The target is arsenate reductase from the Rhizobium/Agrobacterium group.

Target sequence: MSVMIYHNNRCSTSRAVLDIIREAGIEPIINDYMKTPPSHEEMLALLLAMDMSPRQLLRTKERVYLSLNLDDEKKTDREIIDAMLAHPELIERPIVVTEKGIKVCRPKTRVLELL

Starting nanobody binder, numbered sequentially along the chain: QVQLQESGGGLVQAGGSLRLSCTTSGFTFGSYVMSWFRQAPGEEREFVGAISWRGDFTDYADSVEGRFTISRDNAKNTFYLQMNSLKTEDTAVYYCARLSGVYIDARDPRYVDVWGQGTQVTVSS

All structures and binding outcomes here are computed predictions, not measurements.

Problem: If we make Trp53Tyr + Arg54Leu + Phe57His + Ile104Val in the binder, do we lose affinity?

Solution: Yes, predicted affinity falls sharply, and the starting design remains the reference. In its CDR2 loop, Arg54 forms a salt bridge with target Asp51, while Phe57 lies against target Leu44, Leu47, Leu48 and Pro54. The variant cannot be placed reliably, perhaps because it gives up both the charge and the hydrophobic ring.

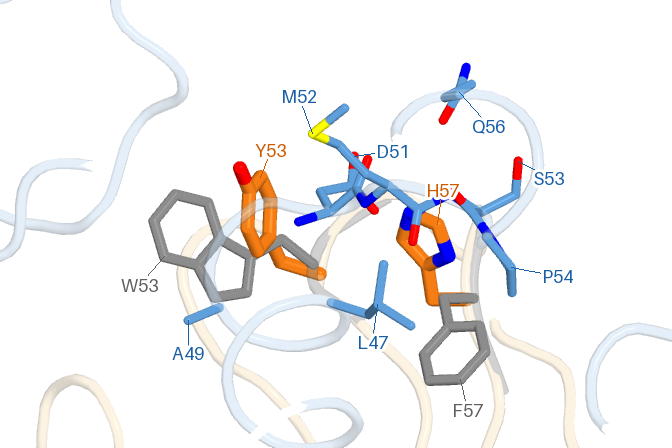
Phe57His and Trp53Tyr are overlaid on the reference pose near target Leu47, Asp51 and Pro54, with old side chains gray, new ones orange and target residues blue. Each close-up shows one of several predicted models, with close polar atoms joined by dashes; the text counts only contacts that most of the models share.

Problem: Does Ser52Trp + Arg54Phe + Phe57Arg + Asp108Ser tend to improve or spoil binding?

Solution: It tends to spoil predicted binding badly. No dependable pose emerges. Binder Ser52 and Arg54, polar partners of target Asp51, become bulky aromatics, and a charge replaces Phe57 beside the target's leucines. Any of these could be responsible.

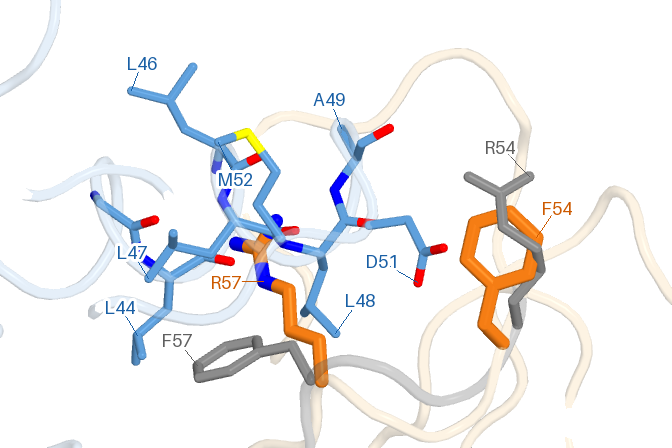
Phe57Arg and Arg54Phe are overlaid on the reference pose near target Leu44, Leu48 and Asp51.

Problem: By your best estimate, does Asp59Thr strengthen, weaken or preserve binding?

Solution: It strengthens binding greatly, by this prediction, and the variant becomes the reference. Binder Asp59 touched target Leu44, whereas Thr59 rests against target Leu48. In CDR3, Arg107 gains a salt bridge with target Glu41. A neutral side chain with a methyl group probably suits this hydrophobic helix better than a carboxylate, which is costly to take out of water.

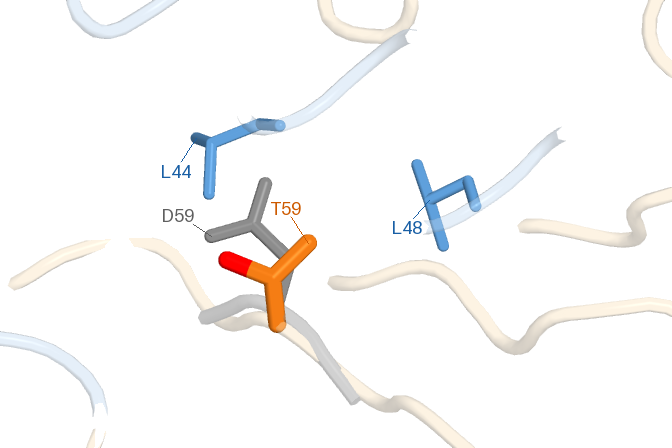
Asp59Thr is shown beside target Leu44 and Leu48.

Problem: True or false: Ala50Phe + Gly55Pro + Phe57Leu + Asp105Leu strengthens binding.

Solution: False; predicted binding gets much weaker. In the reference, binder Ala50 meets target Leu48, and the Gly55 backbone hydrogen-bonds to target Asp51. Phenylalanine may crowd the former contact and proline distort the latter, but the variant's placement is too uncertain to tell.

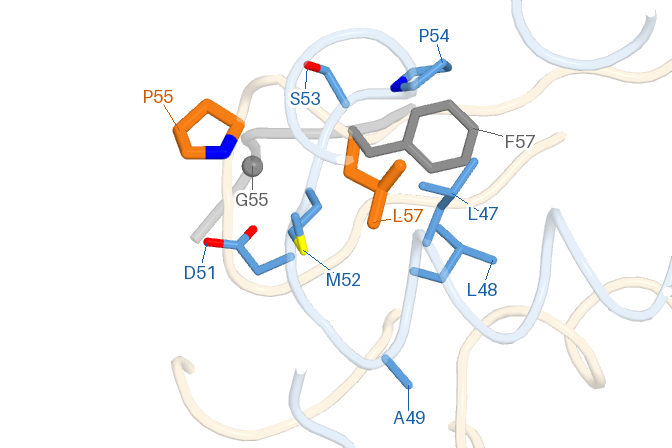
Phe57Leu and Gly55Pro are overlaid on the reference pose near target Leu48, Asp51 and Pro54.

Problem: If we make Arg54Asn + Phe57Arg + Tyr103Phe + Asp105Thr, do we lose affinity?

Solution: Yes, modelled affinity drops steeply. Binder Tyr103 had touched target Ala45, Ala49 and Ile102, and binder Asp105 had touched target Glu41. The Arg54 charge and Phe57 ring disappear too, so the failure to find a convincing pose cannot be traced to one mutation.

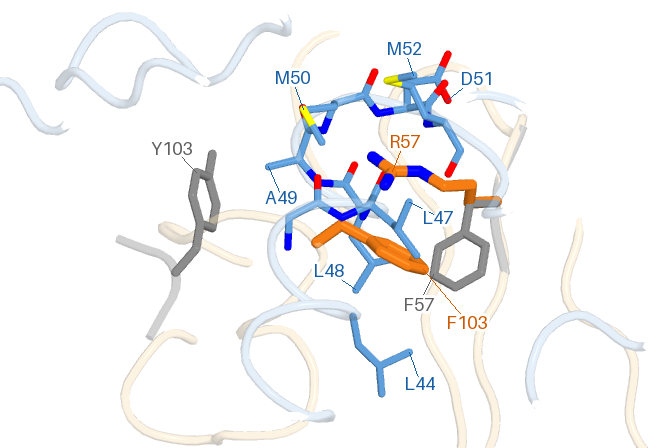
Phe57Arg and Tyr103Phe are overlaid on the reference pose near target Leu44, Leu48 and Ala49.

Problem: Could you tell me whether Val33Trp tends to improve or spoil binding?

Solution: It is predicted to spoil it severely. Binder Val33, in CDR1, sits against target Leu48, and tryptophan leaves no trustworthy pose. Its large indole ring probably does not fit the space that valine fills.

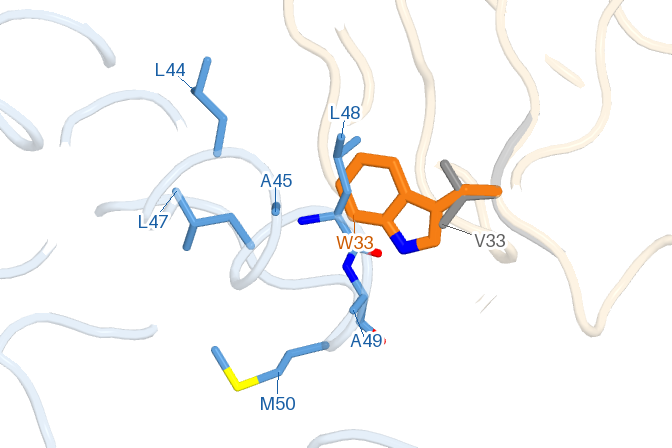
Val33Trp is overlaid on the reference pose near target Ala45, Leu48 and Ala49.

Problem: Would you estimate that Arg54Ser + Phe57Arg + Asp105Thr + Ala106Ser strengthens, weakens or preserves binding?

Solution: It weakens binding greatly, by this computed estimate. The new contacts are uncertain, but serine cannot reproduce the salt bridge from binder Arg54 to target Asp51, and arginine seems ill suited to the hydrophobic patch under binder Phe57.

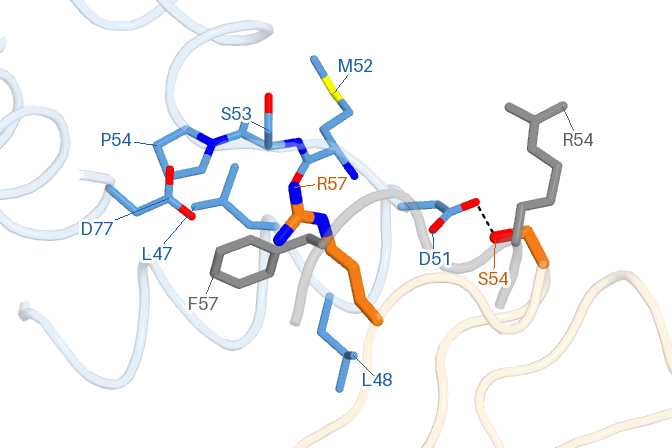
Phe57Arg and Arg54Ser are shown with target Leu48, Asp51 and Asp77.

Problem: True or false: Val33Pro + Arg54Tyr + Phe57Arg + Asp105Thr strengthens binding.

Solution: False; binding is expected to be far weaker. Binder Val33 and Phe57 both contacted target Leu48, while binder Arg54 paired with target Asp51. Disturbing the hydrophobic and polar contacts together may explain why no clear pose remains.

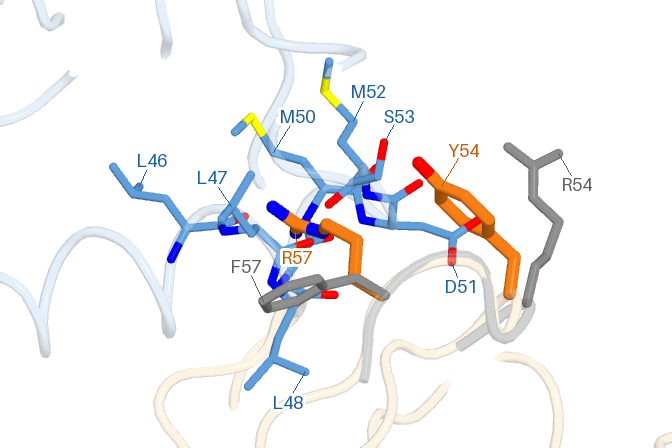
Phe57Arg and Arg54Tyr are overlaid on the reference pose near target Leu47, Leu48 and Asp51.

Problem: If we make Asp56Arg, do we lose affinity?

Solution: No, we gain a great deal of predicted affinity, and this variant becomes the reference. Binder Asp56 held a negative charge close to target Asp51. Arg56 keeps the backbone hydrogen bond to that residue, adds a salt bridge with it and reaches target Met52. Relief of charge repulsion is the likely benefit. Binder Phe57 also trades contact with target Ser53 for Ile81, and binder Val102 meets target Gly101.

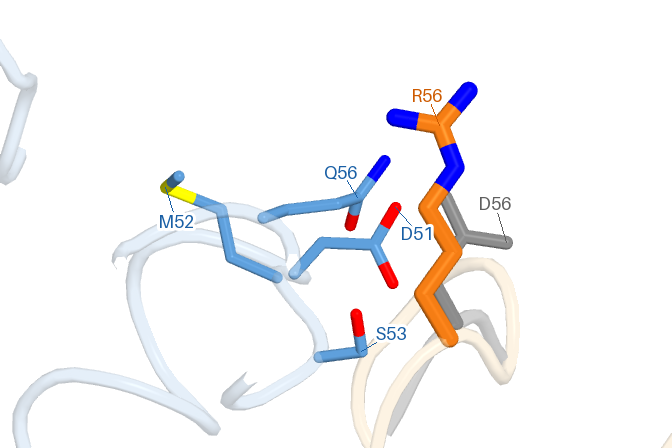
Asp56Arg is shown beside target Asp51 and Met52.

Problem: Does Ala50Ile + Phe57Ile + Ala106Leu + Arg107Lys tend to improve or spoil binding?

Solution: It tends to spoil modelled binding heavily. Binder Ala50, Phe57 and, marginally, Ala106 bordered target Leu48, while binder Arg107 paired with target Glu41. Each mutation preserves hydrophobicity or charge, yet the pose becomes unreliable, suggesting that shape matters too.

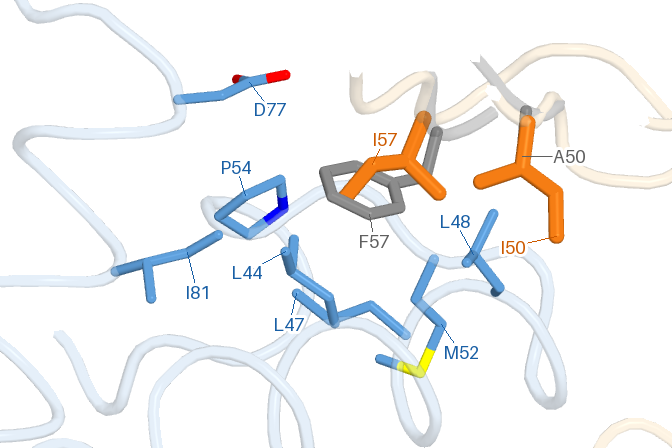
Phe57Ile and Ala50Ile are shown with target Leu44, Leu48 and Ile81.

Problem: What is your best estimate: does Ser52Val strengthen, weaken or preserve binding?

Solution: It weakens binding sharply, by this prediction. Binder Ser52 nestles against target Leu48 and hydrogen-bonds to target Asp51. Valine adds bulk and removes the hydroxyl at what appears to be a tight spot, and no convincing pose results.

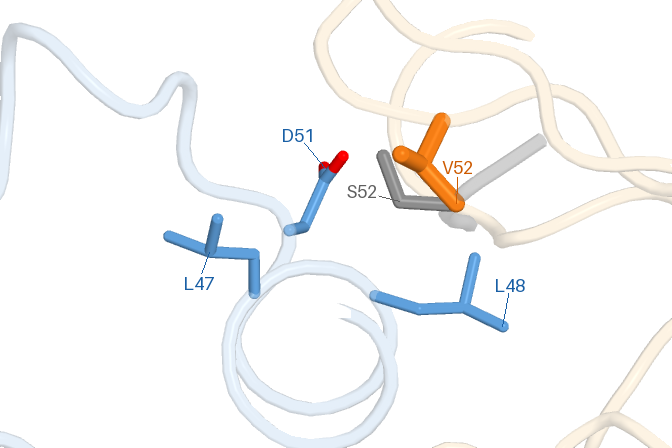
Ser52Val is shown beside target Leu47, Leu48 and Asp51.

Problem: True or false: Ser52Leu strengthens binding.

Solution: False; computed binding gets far weaker. The binder again cannot be positioned reliably. Leucine might seem a natural partner for target Leu48, but it probably needs too much room, and its side chain cannot hydrogen-bond to target Asp51.

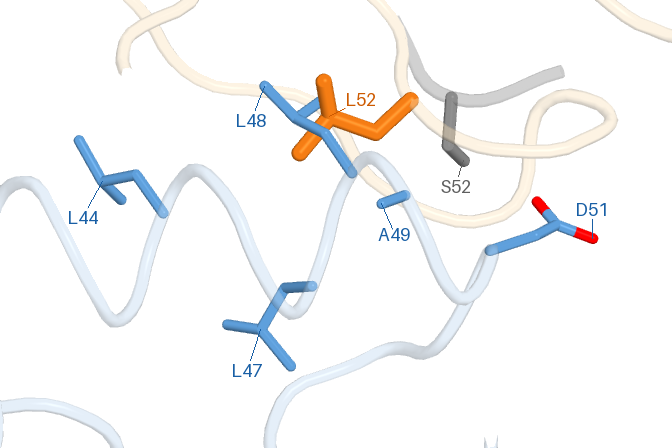
Ser52Leu is overlaid on the reference pose near target Leu48 and Asp51.

Problem: If we make Val33Tyr + Ser52Asp + Arg54Ser + Thr59Asn, do we lose affinity?

Solution: Yes, predicted affinity falls a long way. Binder Val33 and Thr59, both neighbours of target Leu48, become bulkier or more polar, and binder Asp52 would bring a like charge toward target Asp51. Without a dependable pose, these remain possible causes.

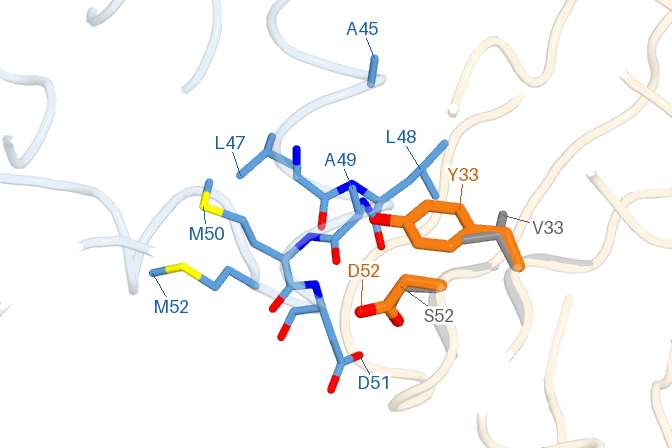
Val33Tyr and Ser52Asp are overlaid on the reference pose near target Leu48 and Asp51.

Problem: Could you let me know whether Ser52Thr tends to improve or spoil binding?

Solution: It is predicted to spoil it badly. Threonine keeps serine's contacts, including the hydrogen bond to target Asp51, but binder Val33 and Ala50 lose touch with target Leu48. Binder Trp53 also shifts its hydrogen bond from the target's Ala49 backbone to Asp51. The extra methyl group apparently displaces the surrounding interface, so a hydroxyl alone seems insufficient.

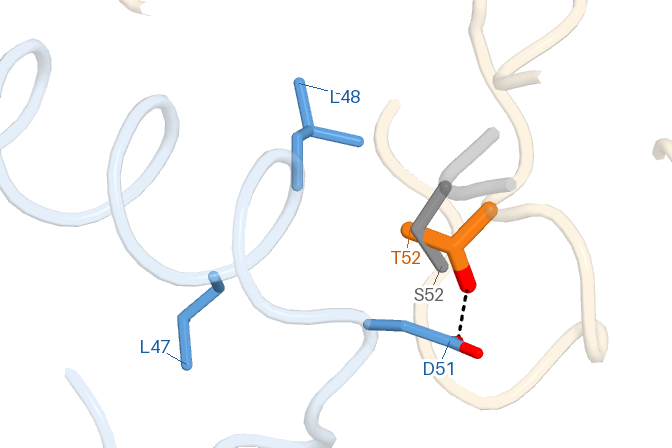
Ser52Thr is shown beside target Leu47, Leu48 and Asp51.

Problem: By your estimate, does Ala50Arg + Arg56Lys + Phe57Ala + Val102Asn strengthen, weaken or preserve binding?

Solution: It weakens binding greatly, as modelled. A long, charged residue replaces binder Ala50 beside target Leu48, the Phe57 ring is removed, and binder Val102 turns polar beside target Gly101 and Ile102. Poorer hydrophobic packing could explain the lack of a settled pose.

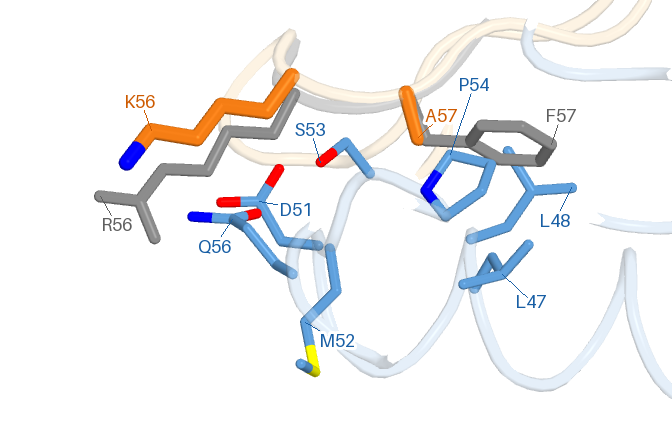
Phe57Ala and Arg56Lys are overlaid on the reference pose near target Leu48, Asp51 and Pro54.

Problem: True or false: Arg56Lys strengthens binding.

Solution: False; predicted binding is essentially unchanged, and the reference keeps Arg56. Lysine retains the backbone hydrogen bond to target Asp51 and the contact with target Met52, but not the salt bridge. This suggests that removing the original negative charge matters more than forming that particular pair.

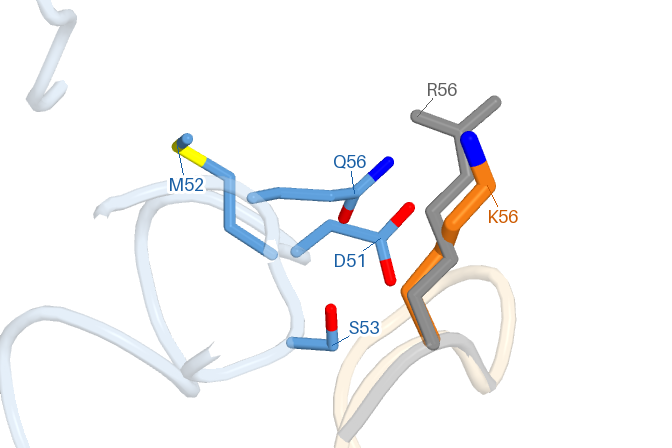
Arg56Lys is shown beside target Asp51 and Met52.

Problem: If we make Trp53Ser + Gly101Leu + Val102Gly + Tyr103Ala, do we lose affinity?

Solution: No, we gain predicted affinity, and the variant becomes the reference. Binder Leu101 reaches target Lys100, where glycine had no consistent contact. The other new side chains only graze the target. Binder Trp53's hydrogen bond to the target's Ala49 backbone is gone, as are binder Tyr103's hydrogen bonds to target Tyr6 and Glu42 and binder Asp62's salt bridge with target Arg78. The contacts do not readily explain the gain, and no single mutation can be credited.

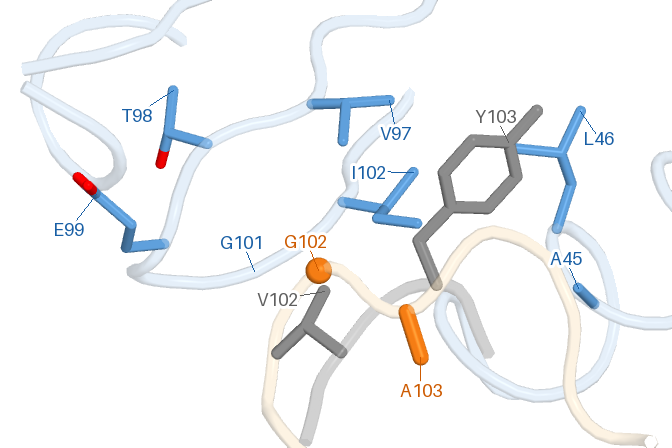
Tyr103Ala and Val102Gly are shown with target Ala45, Val97 and Ile102.

Problem: Does Val33Leu + Ser52Asn + Arg54Asn + Phe57Ile tend to improve or spoil binding?

Solution: It tends to spoil predicted binding severely. Both asparagines hydrogen-bond to target Asp51, but the backbone bonds from binder positions 54, 55 and 56 vanish. Binder Ile57 lacks the ring's contacts with target Leu44, Leu47, Pro54 and Ile81, and binder Ala50 leaves target Leu48. Together, the mutations seem to unseat CDR2.

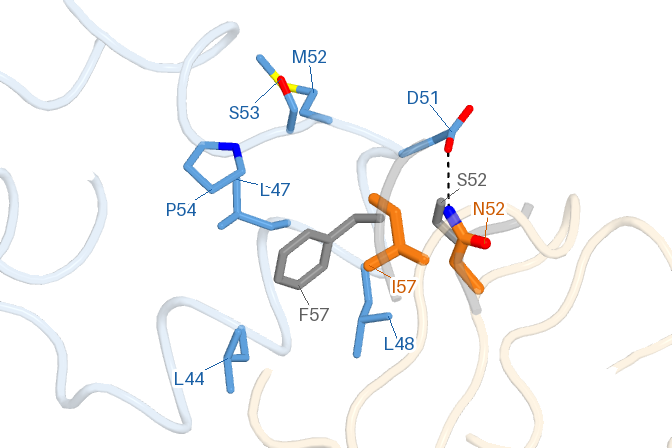
Phe57Ile and Ser52Asn are shown with target Leu48, Asp51 and Met52.

The best design overall carries Trp53Ser + Asp56Arg + Asp59Thr + Gly101Leu + Val102Gly + Tyr103Ala. It is predicted to bind far better than the start, through a confidently modelled interface.

Final sequence: QVQLQESGGGLVQAGGSLRLSCTTSGFTFGSYVMSWFRQAPGEEREFVGAISSRGRFTTYADSVEGRFTISRDNAKNTFYLQMNSLKTEDTAVYYCARLSLGAIDARDPRYVDVWGQGTQVTVSS

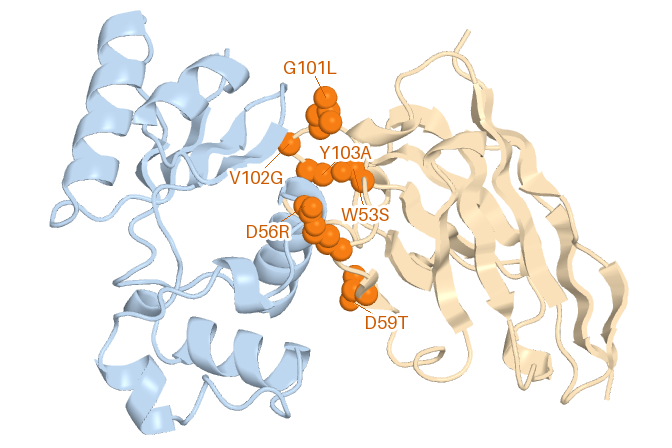
The whole final complex shows the target in pale blue and the binder in pale orange, with side chains that differ from the start as orange spheres.

The predictions favor a binder that fits closely around target Leu48 and Asp51. For the leucine, they favor compact, uncharged side chains at binder Val33, Ala50 and Thr59, together with Phe57, whose ring also covers target Leu44, Leu47, Pro54 and Ile81. Every variant replacing that ring fares much worse, although none changes it alone.

For the aspartate, they favor a small serine at binder position 52, backbone hydrogen bonds from Arg54, Gly55 and Arg56, and either arginine or lysine at position 56. CDR3 appears more adaptable: binder Leu101, Ile104 and Arg107 touch target Lys100, Val97 and Glu41 respectively, and binder position 103 needs no ring. On the binder, the predictions argue against acidic side chains at 56 and 59, a large aromatic at 33, and anything bigger than serine at 52.